The starting design is a 114-residue nanobody that sits with all three of its CDR loops against an ABM domain-containing protein from Eggerthellaceae. Every structure and outcome here is computed rather than measured, with each effect inferred by comparing predicted interfaces.

Target sequence: MIKVVANHVVLESRIDEFLEAGRQMIEASSNDVGNVHYTLNKNVQRGNEFAIIEMWESQEALAAHMESDHFKKYAPLMGSMLVEEPAIDVYEEV

Starting nanobody: QVQLVESGGGLVQAGGSLRLSCAASGSDISYYRVGWYRQAPGKQRELVAAISSIGNITYADSVKGRFTLSRDNAKNTVYLQMNSLKPEDTAVYYCNVRLYFDYWGQGTQVTVSS

Predicted starting complex, target first:
């Protein structure tokens, strides 16, 4: 079981556009083979920070997601609205 | 899967120039963090220059004004132009790309003779 936290610091003026792109990414990615969880979450104290929280059955499932059409479309689009590059950390349960 | 092939290293006299290339395959790296690191014998690998996934470029202080990092997305390739080379620039230079995972090339040797 692979867990991912991808934090995004979004340009204040682009939040609504970011959330719309994010919604489409979440919908498509939740249907990827081996996806267990894929949600977009707002930081409760910093209103321009949003984390995608993901769970995958395997590293192979995560790798296939990165090659999907929706990832290739929406990851760069969402990235274009950020203050800084996303902070992406990958975990496995102990 | 991302595979990286560095080229352009070699032997050069102090004050000379080299251009390193890093050709990527397996994925389009245009939205990845990409960069060059170097490791001299007996030292830790250190950042030389990087382009963030959102396009910001950072240089190590020791190379500012002498090295130029660029990206050609059509060729899926990253370049490091190294000018005014010094003996202390002697190292193995590694290409790195990152999104979910770090991917590394095999390295290319740069040797600057005095």

Residues are numbered sequentially along each chain, not by an antibody scheme. In CDR3, Tyr100 nestles among the target's Val4, Leu62, Met66, Phe71, Ile88 and Val90 and hydrogen bonds to target Glu54. Its neighbours Leu99 and Phe101 extend this largely hydrophobic contact, while Arg98 bonds to the backbone of target Ile88. A second cluster surrounds Glu85, in a target loop, which meets the binder's Arg33, Ser52, Ser53 and Ile54. In CDR1, Tyr31 rests on the target's helical Phe71 and Pro76, and Ser27 hydrogen bonds to target Glu67.

Round 1 tries S53K in CDR2. If we introduce it, what we see is much looser predicted binding. Ser53 makes a backbone hydrogen bond with target Glu85, whereas the lysine variant has no reliable placement on the target. A positive charge near a glutamate sounds attractive, but this turn may lack room for a long side chain. The starting sequence remains the working design.

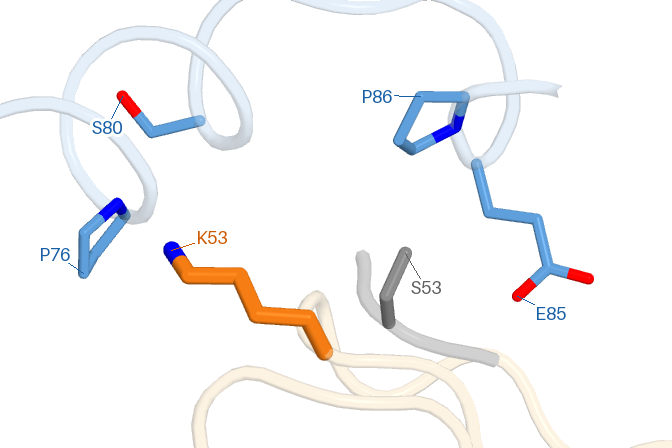
S53K laid onto the earlier pose, with the old side chain gray, the new one orange, and target Pro76, Ser80, Glu85 and Pro86 blue. Each close-up shows one of several predicted models, with close polar atoms joined by dashes; a bond that most other predictions lack is treated as absent in the text.

In round 2, introducing L99R into CDR3 increases the binder's predicted affinity. Leu99 lies against target Phe71, while Arg99 reaches target Met66 and Ile88. Arginine's long aliphatic stem can cover hydrophobic surface while its charged tip stays in water, which may suit this spot. Binder Tyr100 loses its contacts with target Glu54 and Phe71, including the hydrogen bond, so these seem dispensable. L99R joins the working design.

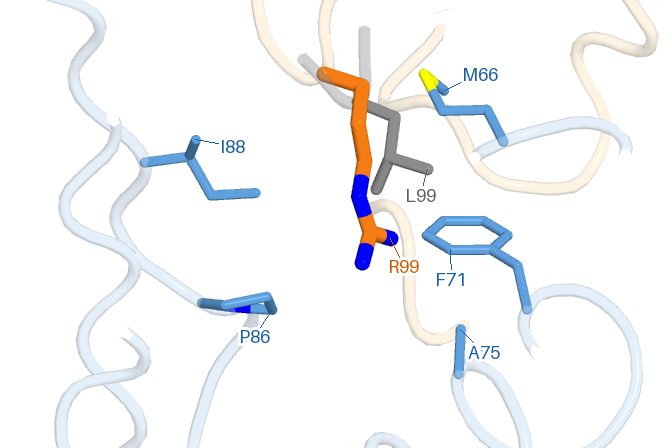
L99R beside target Met66, Phe71 and Ile88.

Round 3 pairs R33N in CDR1 with I54L in CDR2. Upon these edits, the complex is predicted to form much less readily. Arg33 has a salt bridge to target Glu85, and Ile54 fits against target Gly79, Glu84 and Glu85; the variant finds no dependable pose. Asparagine is short and uncharged, and leucine branches differently from isoleucine, so either could be responsible. Neither is kept.

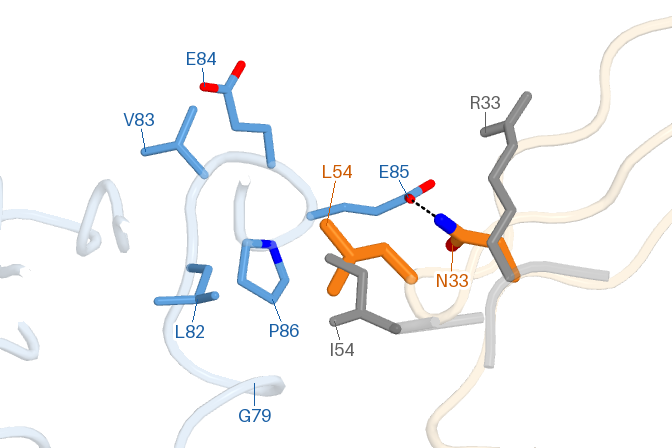
R33N and I54L with target Gly79, Glu84 and Glu85.

Round 4 tests R99W. Relative to the working design, it makes the modelled interaction far weaker. Arginine's packing against target Met66 and Ile88 gives way to a complex with no well-defined arrangement. Tryptophan is hydrophobic like those partners, but its rigid double ring may not fit where a flexible chain does. Arg99 stays.

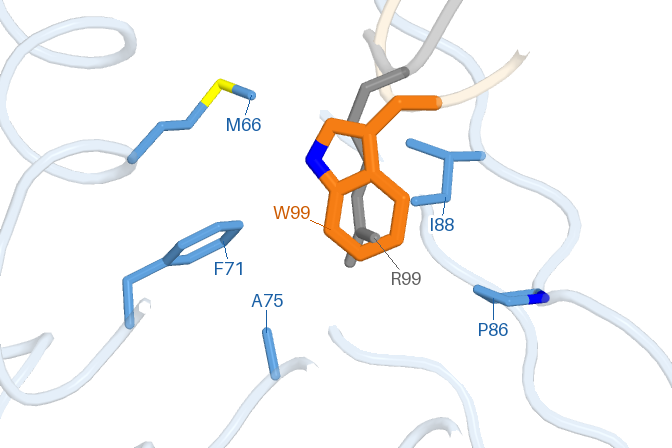
R99W near target Met66, Phe71 and Ile88.

Round 5 combines S52R and I54Y in CDR2. In terms of binding the target, the pair is expected to leave the binder far inferior to the working design. Both original residues touch target Glu85, and Ile54 also meets target Gly79 and Glu84. With both enlarged, the nanobody cannot be placed with confidence. Crowding is plausible, though neither edit can be singled out, and both are dropped.

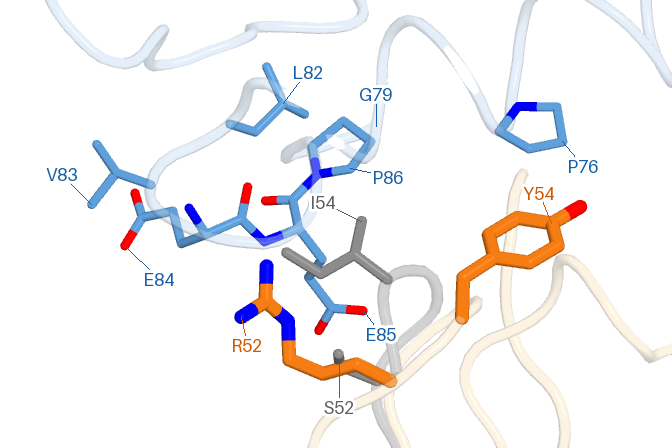
S52R and I54Y laid onto the earlier pose, by target Gly79, Glu84 and Glu85.

If we introduce S52H alone, as round 6 does, we see much looser computed binding. Where serine simply rests against target Glu85, histidine hydrogen bonds to it, and binder Tyr100 regains its bond to target Glu54. However, binder Ser53 loses its bond to Glu85, and binder Ile54 leaves target Gly79. The larger ring seems to gain its own contact at its neighbours' expense, and Ser52 is retained.

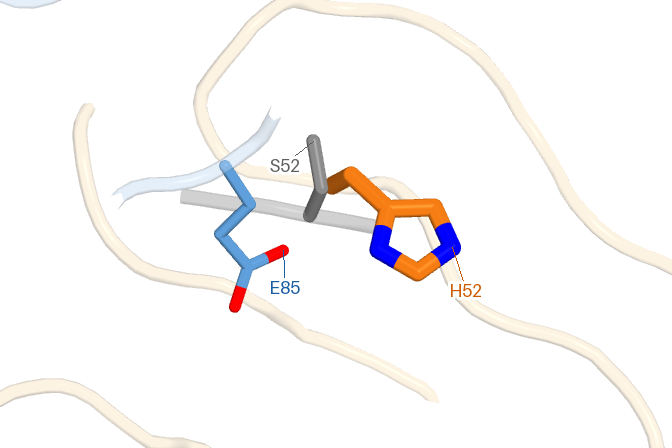
S52H next to target Glu85.

In round 7, introducing R99Y decreases the predicted affinity. Tyrosine keeps arginine's contacts with target Met66 and Ile88 and adds Phe71, while binder Tyr100 again touches and bonds to target Glu54. Across the interface, though, binder Ser53 loses its bond to target Glu85. A stiff ring here may shift the whole nanobody, so richer local packing need not mean a better complex. The working design keeps arginine.

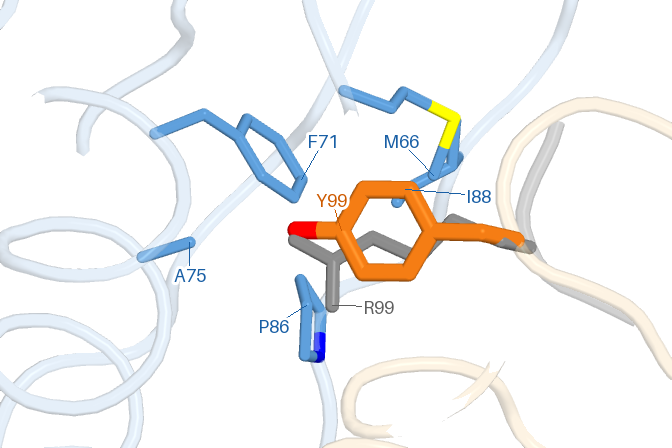
R99Y with target Met66, Phe71 and Ile88.

Round 8 makes F101Y in CDR3. Upon this edit, the modelled complex forms about as readily as before. Either ring lies against the target's helical Gln59 and strand residue Val90. The added hydroxyl gains no hydrogen bond to the target, which suggests that the shared ring does the work. Phe101 stays in place.

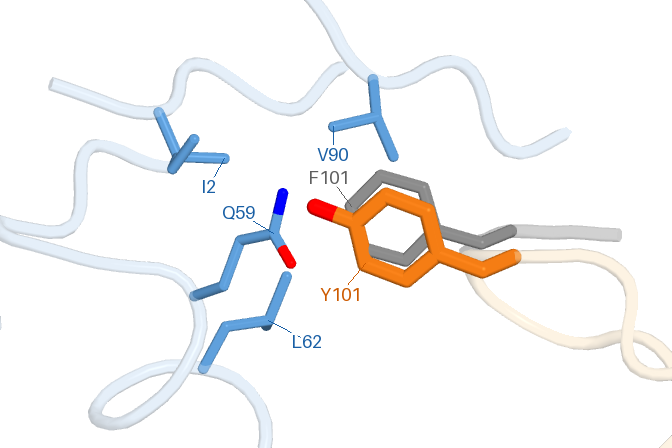
F101Y by target Gln59, Leu62 and Val90.

Round 9 brings R33Y together with I54G. Relative to the working design, they make the predicted interaction neither clearly stronger nor weaker. Tyr33 still leans on target Glu85 but cannot form the salt bridge, and Gly54 only grazes target Pro76, Gly79 and Ser80. Binder Ser52 and Phe101 lose their respective contacts with target Glu85 and Gln59, while binder Tyr100 gains hydrogen bonds to target Glu54 and His65. Gains and losses may cancel, and in this combination the salt bridge appears replaceable. The pair is not carried forward.

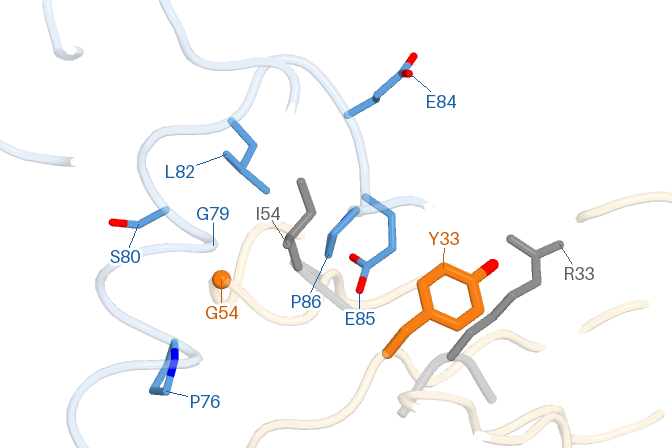
R33Y and I54G with target Pro76, Gly79, Ser80 and Glu85.

Round 10 applies D28Y in CDR1 and F101L in CDR3. For binding the target, the result is predicted to be far inferior to the working design. Asp28 only brushes target Glu67, while Phe101 covers target Gln59 and Val90. The variant has no trustworthy pose, and this round alone cannot divide the blame. Both edits are discarded.

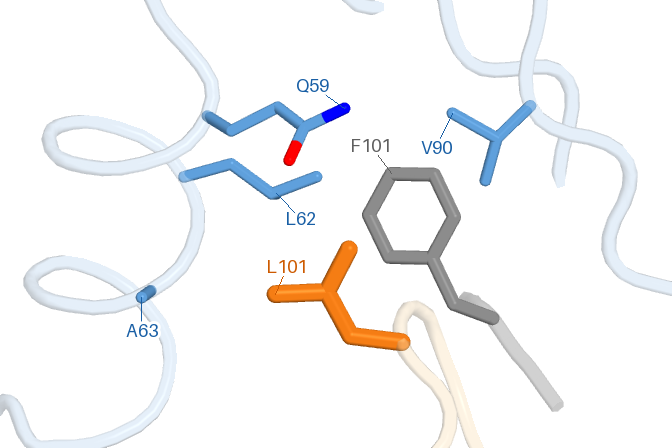
The F101L edit of this pair, near target Gln59, Leu62, Ala63 and Val90.

Round 11 takes F101L by itself. If we introduce just this edit, we see much looser predicted binding. Once more no settled pose emerges, so losing the ring against target Gln59 and Val90 is enough to account for the previous result. Since tyrosine is tolerated and leucine is not, the position probably needs a broad aromatic face, and Phe101 remains.

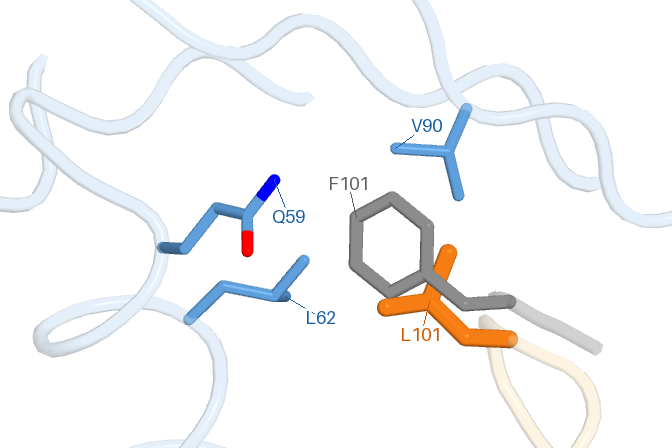
F101L alone, beside target Gln59, Leu62 and Val90.

In round 12, introducing D28E and I54V sharply decreases the computed affinity. Both look conservative: one lengthens an acid at the fringe of target Glu67, and the other trims a carbon from the side chain against target Gly79, Glu84 and Glu85. Yet the binder's placement becomes uncertain. The contacts do not explain so large an effect, and neither edit is adopted.

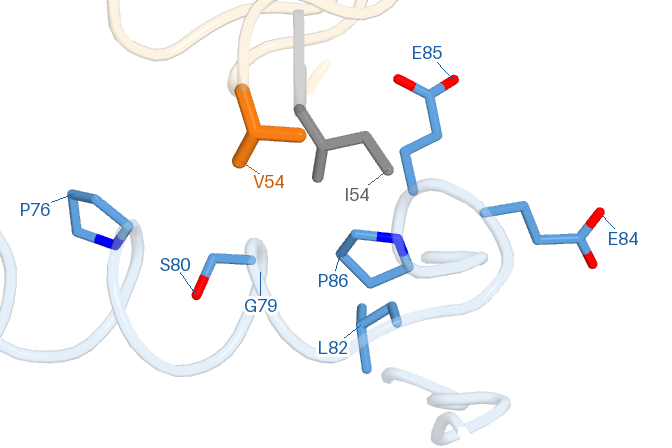
The I54V edit of this pair, with target Gly79, Glu84 and Glu85.

Round 13 tries D28N, upon which the complex is expected to form about as readily. Asparagine, like aspartate, makes only glancing contact with target Glu67. Removing a negative charge near a glutamate might relieve repulsion, but these residues seem too loosely associated for it to matter. Asp28 is kept.

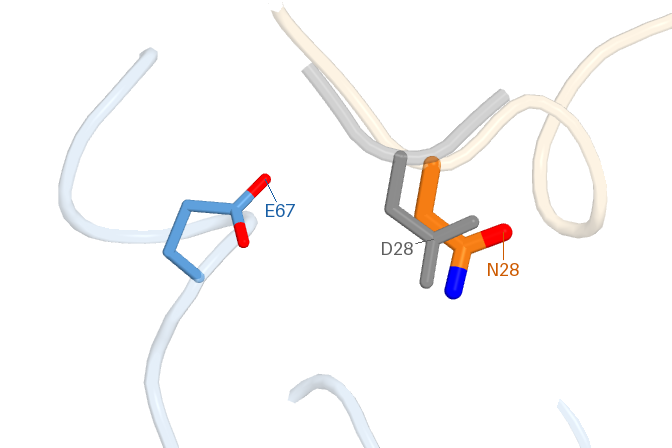
D28N near target Glu67.

Round 14 combines D28Y with R99L. Relative to the working design, they make the modelled interaction far weaker. The edits replace a light touch on target Glu67 and arginine's packing on target Met66 and Ile88, and no clear pose results. This variant is simply the starting design plus D28Y. Because that design does settle on the target with Leu99, the bulky Tyr28 is probably harmful in its own right. The working design is unchanged.

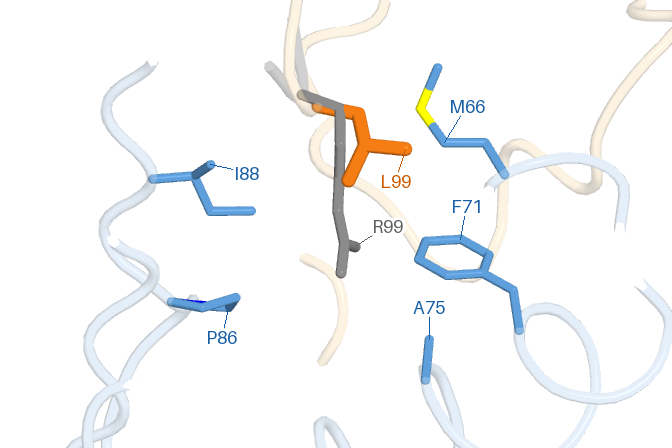
The R99L edit of this pair, by target Met66, Phe71 and Ile88.

Round 15 pairs V34A in CDR1 with R98K in CDR3. In terms of predicted binding, they make the binder far superior to the working design. By this stage Arg98 no longer holds a steady target contact, whereas Lys98 hydrogen bonds to the backbone of target Ile88. The shorter lysine may place its charged tip more comfortably against that strand. Neither valine nor alanine at binder position 34 touches the target consistently, but the smaller residue could let the loops settle differently. The gain comes despite binder Ser27 losing its bond to target Glu67, and it cannot be assigned to either edit alone. Both enter the working design.

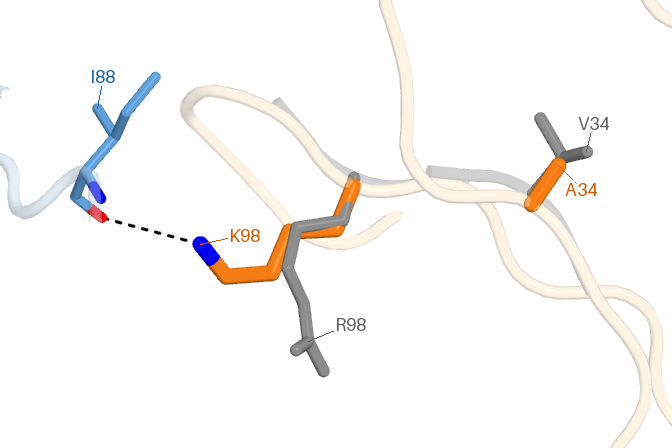
V34A and R98K with target Ile88.

Round 16 makes Y32I and R33I in CDR1. If we introduce both, what we see is much looser modelled binding. In the working design, Tyr32 lies on target Met66 and Arg33 forms its salt bridge with target Glu85. With two isoleucines, the nanobody has no reliable position. Losing the ring, the charge or both may be the cause, and the pair is set aside.

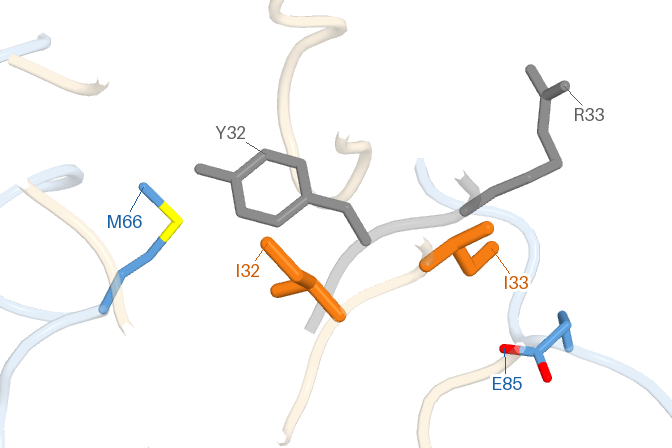
Y32I and R33I beside target Met66 and Glu85.

The best design overall carries V34A, R98K and L99R. It is predicted to bind far better than the starting nanobody, through a confidently modelled interface.

Final sequence: QVQLVESGGGLVQAGGSLRLSCAASGSDISYYRAGWYRQAPGKQRELVAAISSIGNITYADSVKGRFTLSRDNAKNTVYLQMNSLKPEDTAVYYCNVKRYFDYWGQGTQVTVSS

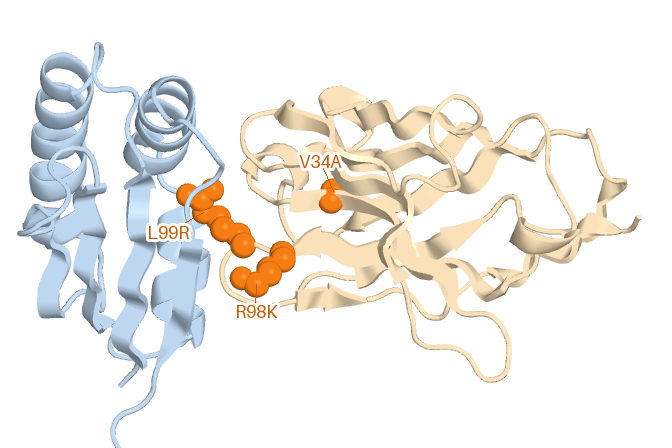
The whole final complex, with the target pale blue, the binder pale orange, and the side chains changed by V34A, R98K and L99R as orange spheres.

For this target, the predictions favor a binder that holds the hydrophobic patch and the Glu85 loop at once. On the patch, binder Tyr100 sits among target Val4, Leu62, Met66, Ile88 and Val90, and position 101 wants phenylalanine or tyrosine against target Gln59 and Val90. Position 99 does best with a long, flexible arginine, which ends up against target Phe71 and Ile88. Lys98, accompanied by Ala34, bonds to the target backbone at Ile88. Binder Tyr31 and Tyr32 add aromatic cover over the target's helical Met66, Phe71, Lys72 and Pro76.

At the target's Glu85 loop, the favored binder residues are small serines at 52 and 53, with Arg33 for the salt bridge and Ile54 for packing, although Tyr33 with Gly54 does about as well. The predictions argue against larger side chains at 52 and 53, aromatic rings at 99, leucine at 101 and probably tyrosine at 28. They also give little reason to chase a bond from binder Tyr100 to target Glu54, or any new contact that costs Ser53 its hold on target Glu85.